The starting design is a 119-residue nanobody directed at a head-tail joining protein from a viral metagenome. Nothing here has been tested at the bench: the structures and all effects on binding are model predictions.

Target sequence: MSEPAVLELELPLERFNMVAAGLQFVIGRPDTEEWLYLLWDKHFDEVLCRCGDMTARVKCVRVFYDDHIKLNKWRIELGKVIATENWGEANPVDIILESTVLG

Starting nanobody: QVKLQESGGGLVQPGESLTLSCAVSVRDFRINAMGWYRQAPGKQREMVASISSYGSILYLDSVKGRFTVSRDNTKNTVKLQMNSLKPEDTAIYYCNAIYQDYEPPKFYWGQGTQVTVSS

Folding the sequences together gives this model.
């Protein structure tokens, strides 16, 4: 049985909640040697996001480098949420409102 | 400046239909998700439907099977087809757009359009 290729990401709580709720559609990462090593010329089937003991597994639509944006030029596009572990369900509006207040 | 313009609200009888439409006035960046939220008098704003640029869709449980959200990817336009309307659907409906190309994510709201279903 083949296993999916998985990209693992650690996320802060606010971002993790958006991923787990299906409201995070892209994650940006900086143009550093670490991210180049992890992402360049790689294929991923899924993204496994973590925050403490919580996990969210999501489809990986694609990973690409966008030279036309100013920051976080590595783009990780997310699809469907496959599964979560240890995550209490949050109201999606509350997640959005908390992000608006902080920003 | 991102602006959202809703249209299509109104007064209808139970069982009738309405189509809401929302267009985003900016043209040079990708909106990662668009959707519809509503707020009835005395209640908190709640998500009704959301659709991503890749076609992922979420619905409020009470509207599943009655409401359909769709998105025109070329125009950054989202529509909400509301069928079999009930008095409990009475609310101000707000269009929402989510921009996530940069941190922190940005959330944009329209001015709202009133939907009233007579009892």
């Amino acid at each position: 049985m083949s296993e999916p290729a998985v990209l693992e990401l650690e996320l802060p709580l606010e971002r993790f909640n958006m991923v787990a709720a299906g409201l995070q559609f892209v994650i940006g990462r900086p143009d550093t040697e670490e991210w180049l090593y992890l992402l360049w010329d790689k294929h991923f089937d899924e993204v496994l996001c973590r925050c403490g003991d919580m996990t969210a597994r999501v489809k990986c639509v694609r990973v690409f480098y966008d030279d036309h944006i100013k920051l976080n030029k590595w783009r990780i596009e997310l699809g469907k949420v496959i599964a979560t572990e240890n995550w209490g369900e949050a109201n999606p509006v509350d997640i959005i409102l908390e992000s608006t207040v902080l920003g | 400046q991102v602006k959202l313009q809703e249209s299509g609200g109104g007064l209808v009888q139970p069982g009738e239909s309405l189509t809401l439409s929302c267009a985003v006035s900016v043209r040079d960046f990708r909106i990662n998700a668009m959707g519809w939220y509503r707020q009835a008098p005395g209640k908190q704003r709640e998500m009704v439907a959301s659709i991503s640029s890749y076609g992922s869709i979420l619905y409020l449980d009470s509207v599943k099977g009655r409401f359909t959200v769709s998105r025109d990817n070329t125009k950054n336009t989202v529509k909400l087809q509301m069928n079999s309307l009930k008095p409990e659907d009475t609310a101000i409906y707000y269009c929402n757009a989510i921009y996530q190309d940069y941190e922190p994510p940005k959330f944009y709201w329209g001015q709202g359009t009133q939907v009233t279903v007579s009892s």

Residues are numbered sequentially along each chain, not by an antibody scheme. The binder's CDR3 loop reaches target Arg15, Met18, the Leu23 to Phe25 stretch, Ile69 and Arg75. CDR1 and CDR2 meet target Phe25, while framework residues Tyr37 and Trp109 cover target Ile96. Every substitution is made in the binder, and each variant is compared with the parent, the best design so far.

Q: Pro104 in CDR3 makes no steady contact with the target. What does glutamine in its place do?

A: It is predicted to weaken binding, and the model cannot place the variant with confidence. Proline restricts the backbone, so it may help shape the loop without touching the target.

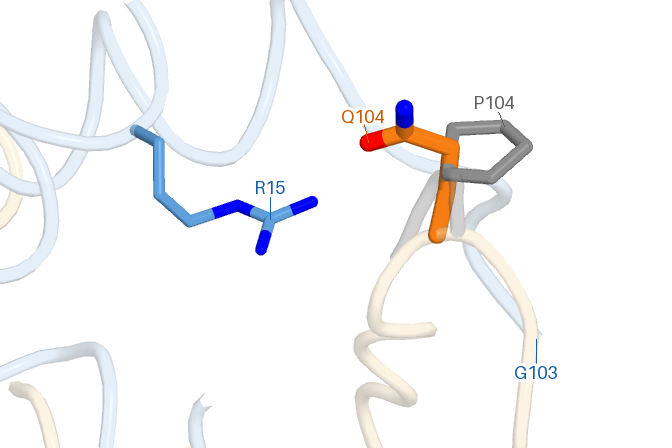
Glutamine in place of Pro104 near target Arg15 and Gly103, with the old side chain gray, the new one orange and target residues blue. Dashes in these pictures mark polar contacts in a single prediction; the description keeps to bonds found in a majority of the models.

Q: Ser52 in CDR2 lies against target Phe25. How does leucine fare there?

A: The variant is a poorer predicted binder. Its pose is too uncertain to read contacts from, though leucine may be too bulky for the space.

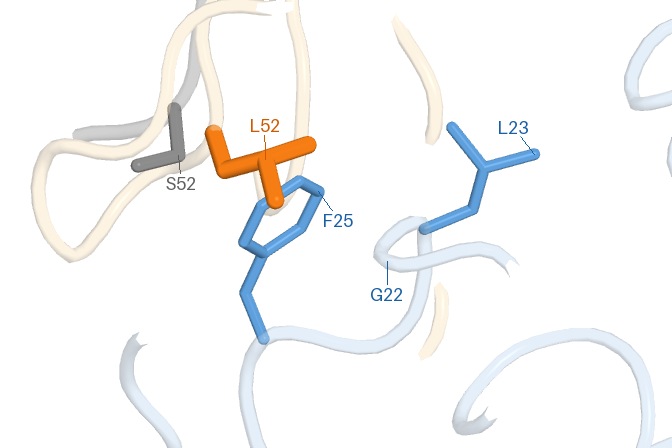
Leucine in place of Ser52, laid onto the parent's pose beside target Gly22, Leu23 and Phe25.

Q: Asn32 in CDR1 grazes target Phe25 and Val26. Tyr102 in CDR3 rests on target Ile69 and hydrogen-bonds to the Lys70 backbone. What follows from tyrosine in place of Asn32 together with glycine in place of Tyr102?

A: The pair is predicted to stabilize the complex greatly, and this variant becomes the parent. Tyr32 finds no steady partner, while the Gly102 backbone hydrogen-bonds to target Arg15. Binder Arg30 and Ile31 now reach target His68 and Ile69. Removing the ring at 102 may let CDR1 approach, but this variant alone cannot divide the credit.

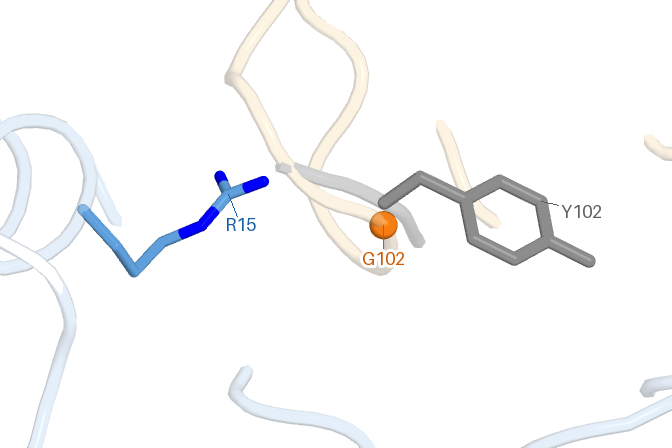
Glycine in place of Tyr102 near target Arg15, with the earlier binder laid onto the variant's pose.

Q: Tyr32 has no lasting target contact. Gln100 in CDR3 hydrogen-bonds through its backbone to target Arg15 and Gln24, and also bonds to the backbones of Leu23, Phe25 and Val26. What if asparagine replaces both?

A: The variant comes out far behind in the prediction. Asn32 just brushes target Arg75. Asn100 bonds to Arg15, Gln24 and Val26 but not to Leu23 or Phe25, and CDR1 loses its hold on His68 and Ile69. The shorter side chain at 100 is a likely cause, although two things change at once.

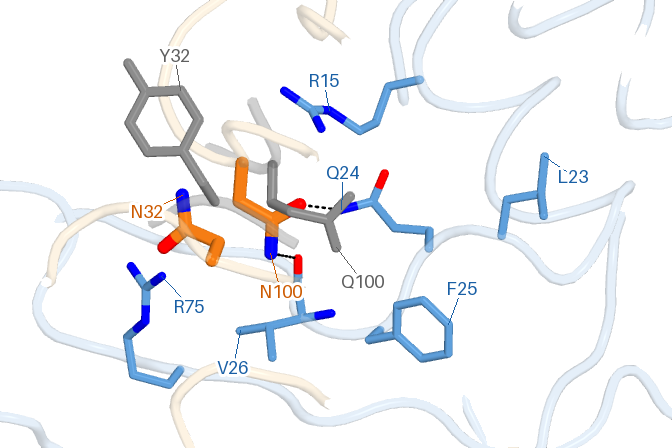
Asparagine in place of Gln100 and Tyr32, with target Arg15, Leu23 to Val26 and Arg75.

Q: Tyr99 in CDR3 engages the target only through a backbone hydrogen bond to Arg15. What is the effect of arginine in its place?

A: It is predicted to strengthen binding and is carried forward. The backbone bond persists, and neighboring Gln100 now leans on target Val26, while binder Ser50 and Ser56 leave Phe25. The new side chain contacts nothing on the target, so any benefit is probably indirect.

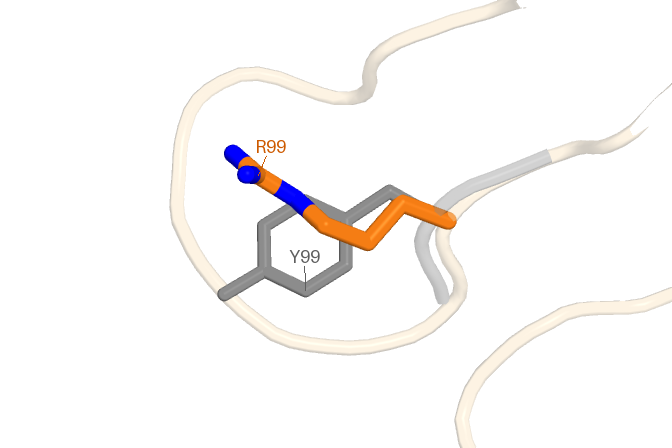
Arginine in place of Tyr99, with no target residue near enough to draw.

Q: Asp101 in CDR3 forms a salt bridge with target Arg75. How does glutamate compare?

A: Predicted binding is essentially unchanged, and the parent keeps aspartate. Glu101 makes the same salt bridge, suggesting that the charge matters more than the exact reach.

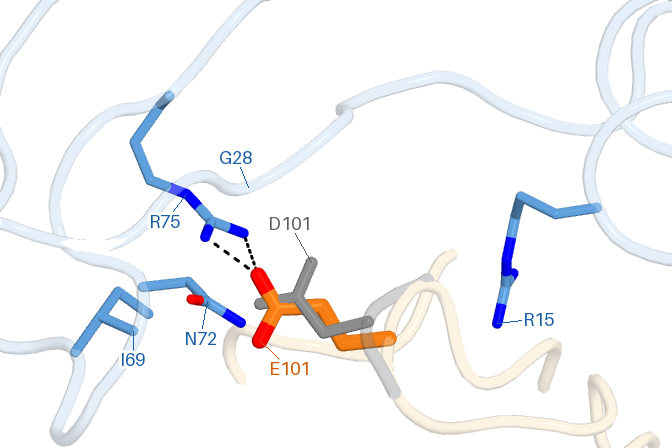
Glutamate in place of Asp101 among target Arg15, Ile69, Asn72 and Arg75.

Q: Gln100 bonds to the target backbone at Leu23, Phe25 and Val26. What does asparagine do as the only substitution?

A: It is predicted to destabilize the complex severely. Only the backbone bond from Asn100 to target Arg15 survives. Asparagine has the same amide but is one carbon shorter, which apparently keeps it from satisfying the same stretch of target backbone.

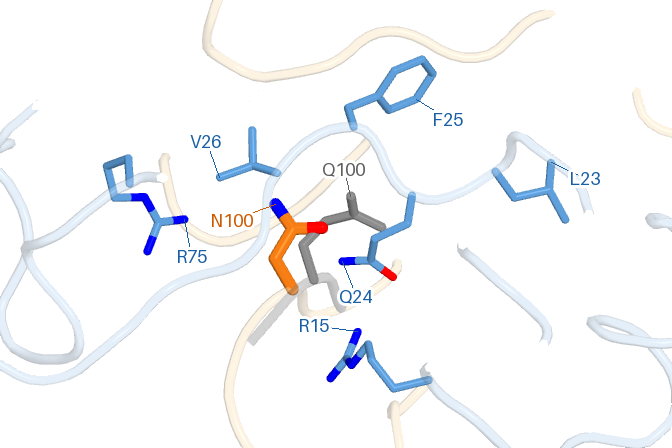
Asparagine in place of Gln100, facing target Arg15 and Leu23 to Val26.

Q: Gly102 hydrogen-bonds to target Arg15 through its backbone. What happens with tyrosine back in its place?

A: The substitution is computed to be highly unfavorable. Tyr102 keeps that bond, but the pose shifts: Arg99 loses its bond to Arg15, CDR1 leaves His68 and Ile69, and binder Lys64 comes near the like-charged target Lys80. Glycine's small size or backbone freedom seems necessary for the parent's pose, which supports a role for it in the earlier double substitution.

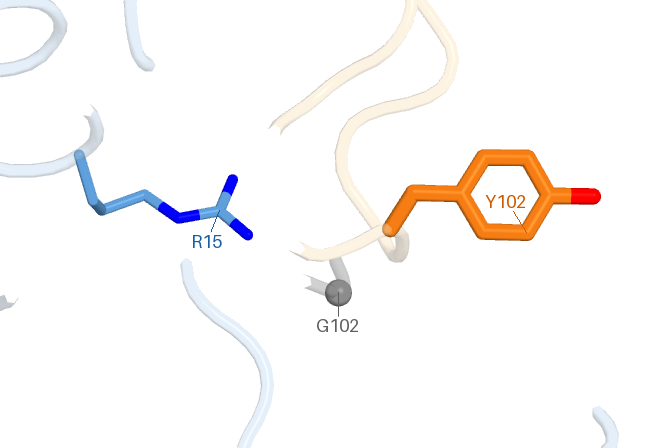
Tyrosine in place of Gly102 beside target Arg15.

Q: Tyr54 in CDR2 now rests on target Val26, Phe64 and Asp66, and hydrogen-bonds to Asp66 and Arg75. How does asparagine in its place perform?

A: The variant comes out behind in the prediction. Asn54 touches only target Glu77, and the salt bridge from binder Arg30 to Asp66 disappears. A short amide probably cannot match a ring that covers nonpolar surface while holding a hydroxyl out to charged partners.

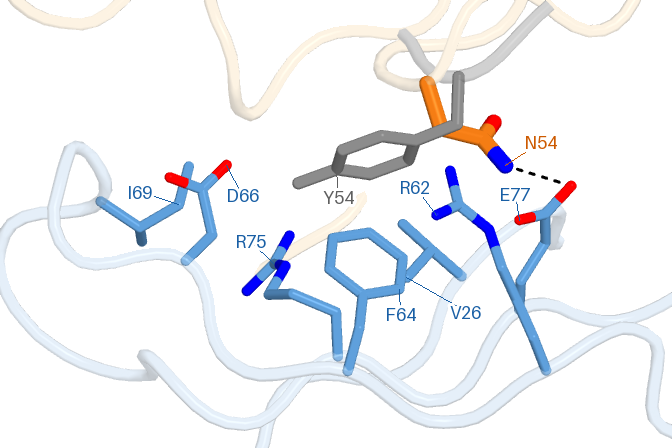
Asparagine in place of Tyr54, with target Val26, Phe64, Asp66, Arg75 and Glu77.

Q: Leu58 in CDR2 touches target Phe25. What does valine in its place change?

A: The prediction hardly moves, and leucine stays. The shorter Val58 has no steady target contact, so this part of the packing around Phe25 appears dispensable.

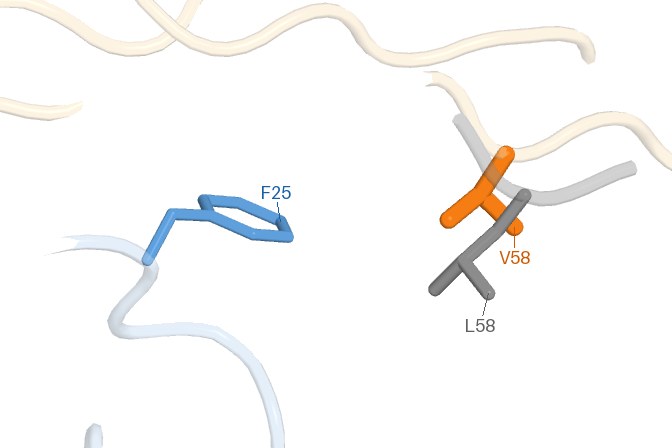
Valine in place of Leu58 near target Phe25.

Q: Ala33 in CDR1 sits against target Phe25, and Gln100 bonds to the backbone around that residue. What comes of valine in place of Ala33 with alanine in place of Gln100?

A: The result is a much poorer predicted binder. Val33 still meets Phe25. Ala100 retains its own backbone bonds to Arg15 and Gln24, but has no amide side chain to offer Leu23, Phe25 and Val26. That loss could explain the result, though valine's share is unknown.

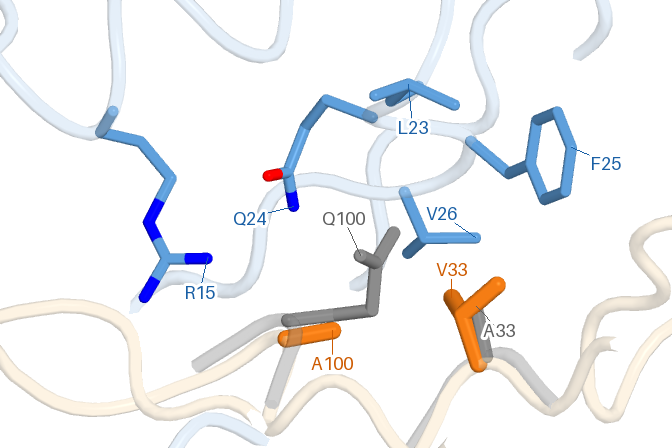
Alanine in place of Gln100 and valine in place of Ala33, with target Arg15 and Leu23 to Val26.

Q: Arg99 bonds to target Arg15 by its backbone. What is the effect of glutamine there?

A: The substitution is computed to be neutral, and arginine is retained. Gln99 makes the same bond, so positive charge seems unnecessary. The earlier gain may have come from exchanging tyrosine for a flexible polar side chain.

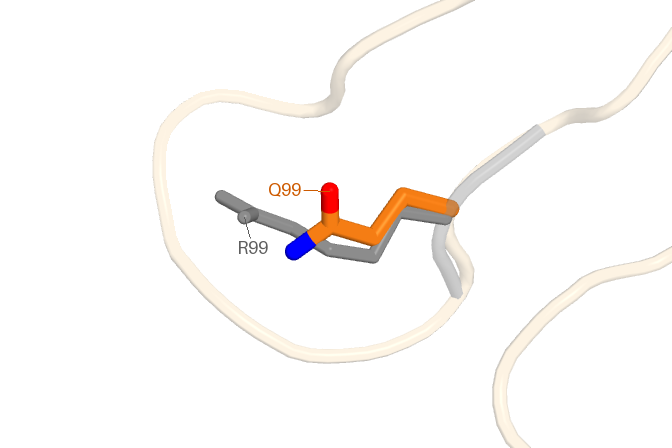
Glutamine in place of Arg99, with no target residue close enough to show.

Q: Ile98 in CDR3 contacts target Ile96, and Gln100 bonds along Leu23 to Val26. How does valine in place of Ile98 fare alongside asparagine in place of Gln100?

A: The combination is predicted to weaken binding sharply. Val98 only skims target Met18, and Asn100 touches Val26 without any of the bonds to the Leu23, Phe25 and Val26 backbones. Asparagine alone already carries a large predicted penalty, so little can be concluded about valine.

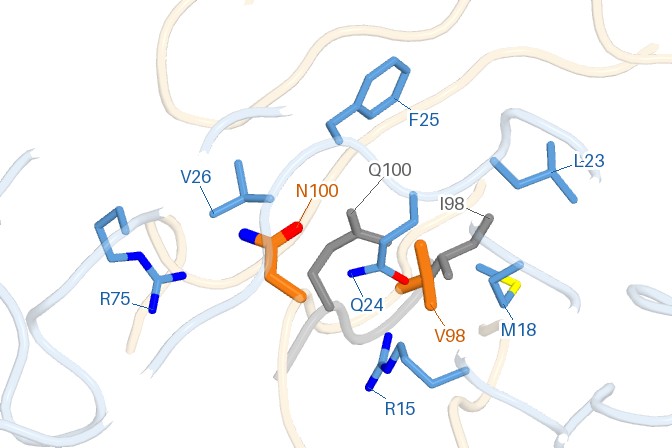
Asparagine in place of Gln100 and valine in place of Ile98, with target Arg15, Met18 and Leu23 to Val26.

Q: Ser52 still lies against target Phe25. What does leucine in its place do in the present parent?

A: It is again computed to be unfavorable. Leu52 does contact Phe25, but nearby Tyr54 loses target Val26. The larger side chain may nudge CDR2 out of position, which would fit both leucine variants.

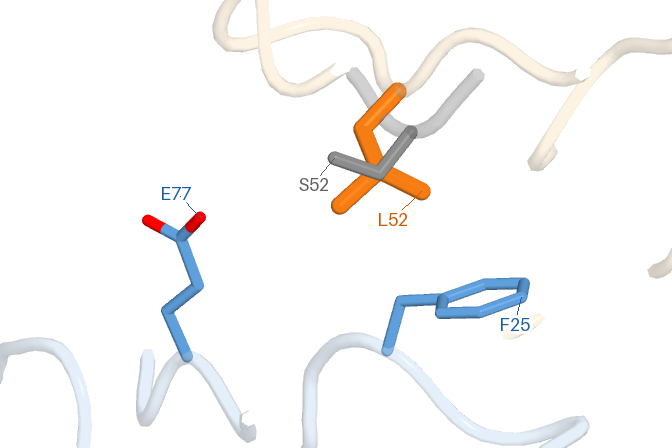
Leucine in place of Ser52 near target Phe25 and Glu77.

Q: Asp101 pairs with target Arg75. What follows from serine in its place?

A: Serine is predicted to destabilize the complex. The salt bridge is gone, and Ser101 makes only a glancing contact with target Arg15. Since glutamate is tolerated, the missing negative charge is the likely reason.

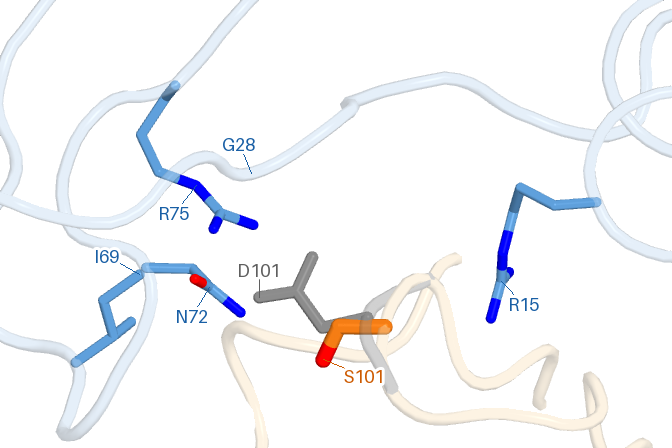
Serine in place of Asp101 among target Arg15, Ile69, Asn72 and Arg75.

Q: Ala33 touches target Phe25, while Tyr54 spans Val26, Phe64, Asp66 and Arg75. What about glutamine in place of Ala33 with arginine in place of Tyr54?

A: This variant falls far behind in the prediction. Gln33 maintains contact with Phe25, but Arg54 gives up the tyrosine's contacts and sits close to target Arg62. Lost packing and charge repulsion are plausible causes, and the bulk of glutamine may contribute.

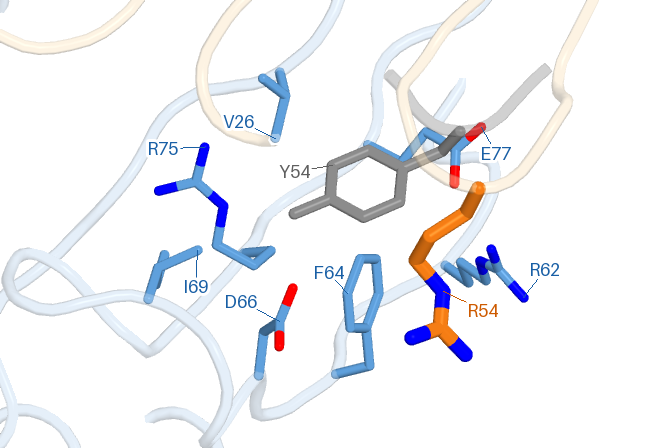
Arginine in place of Tyr54, with target Val26, Arg62, Phe64, Asp66 and Arg75.

Q: Phe107 in CDR3 nestles against target Met18, Ile96 and Ser99. How does tryptophan fare in its place?

A: The variant is a better predicted binder and becomes the parent. Trp107 stays against Met18 and Ile96 and adds hydrogen bonds to the backbones of target Ile96 and Glu98. Tryptophan probably suits this spot because it combines a broad nonpolar face with a ring NH, a donor that phenylalanine lacks.

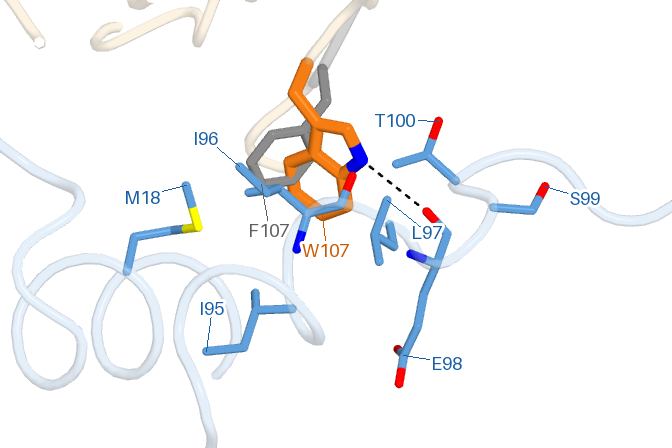
Tryptophan in place of Phe107, with target Met18 and Ile95 to Thr100.

That variant is the best design overall, far ahead of the start in the prediction and with a confidently modelled interface. It carries Tyr32, Arg99, Gly102 and Trp107.

Final sequence: QVKLQESGGGLVQPGESLTLSCAVSVRDFRIYAMGWYRQAPGKQREMVASISSYGSILYLDSVKGRFTVSRDNTKNTVKLQMNSLKPEDTAIYYCNAIRQDGEPPKWYWGQGTQVTVSS

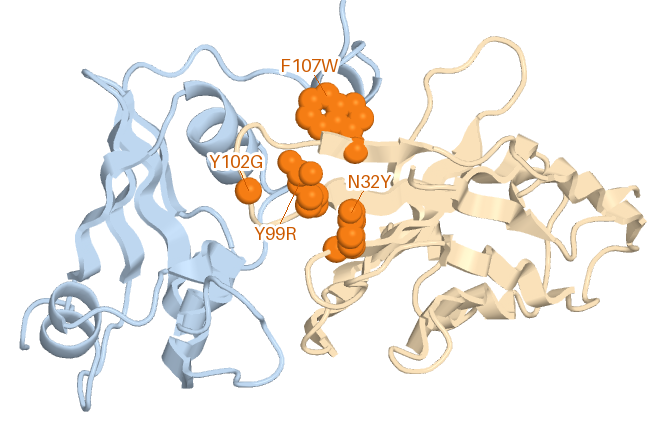
The whole final complex, with the target pale blue, the binder pale orange and side chains that differ from the start as orange spheres.

Against this target, the predictions favor a CDR3 with glutamine at 100 to bond with the target's Leu23 to Val26 backbone, an acidic residue at 101 for target Arg75, glycine at 102 beside target Arg15, and proline at 104. They favor tryptophan at 107 over target Met18 and Ile96. In CDR2 they favor a small serine at 52 next to target Phe25 and tyrosine at 54 across target Val26, Phe64 and Asp66. Position 58 accepts leucine or valine, and 99 does better with arginine or glutamine than with tyrosine. They disfavor shortening Gln100, adding bulk at 52 or 102, removing the charge at 101, and giving up the ring at 54, perhaps especially for a positive charge near target Arg62.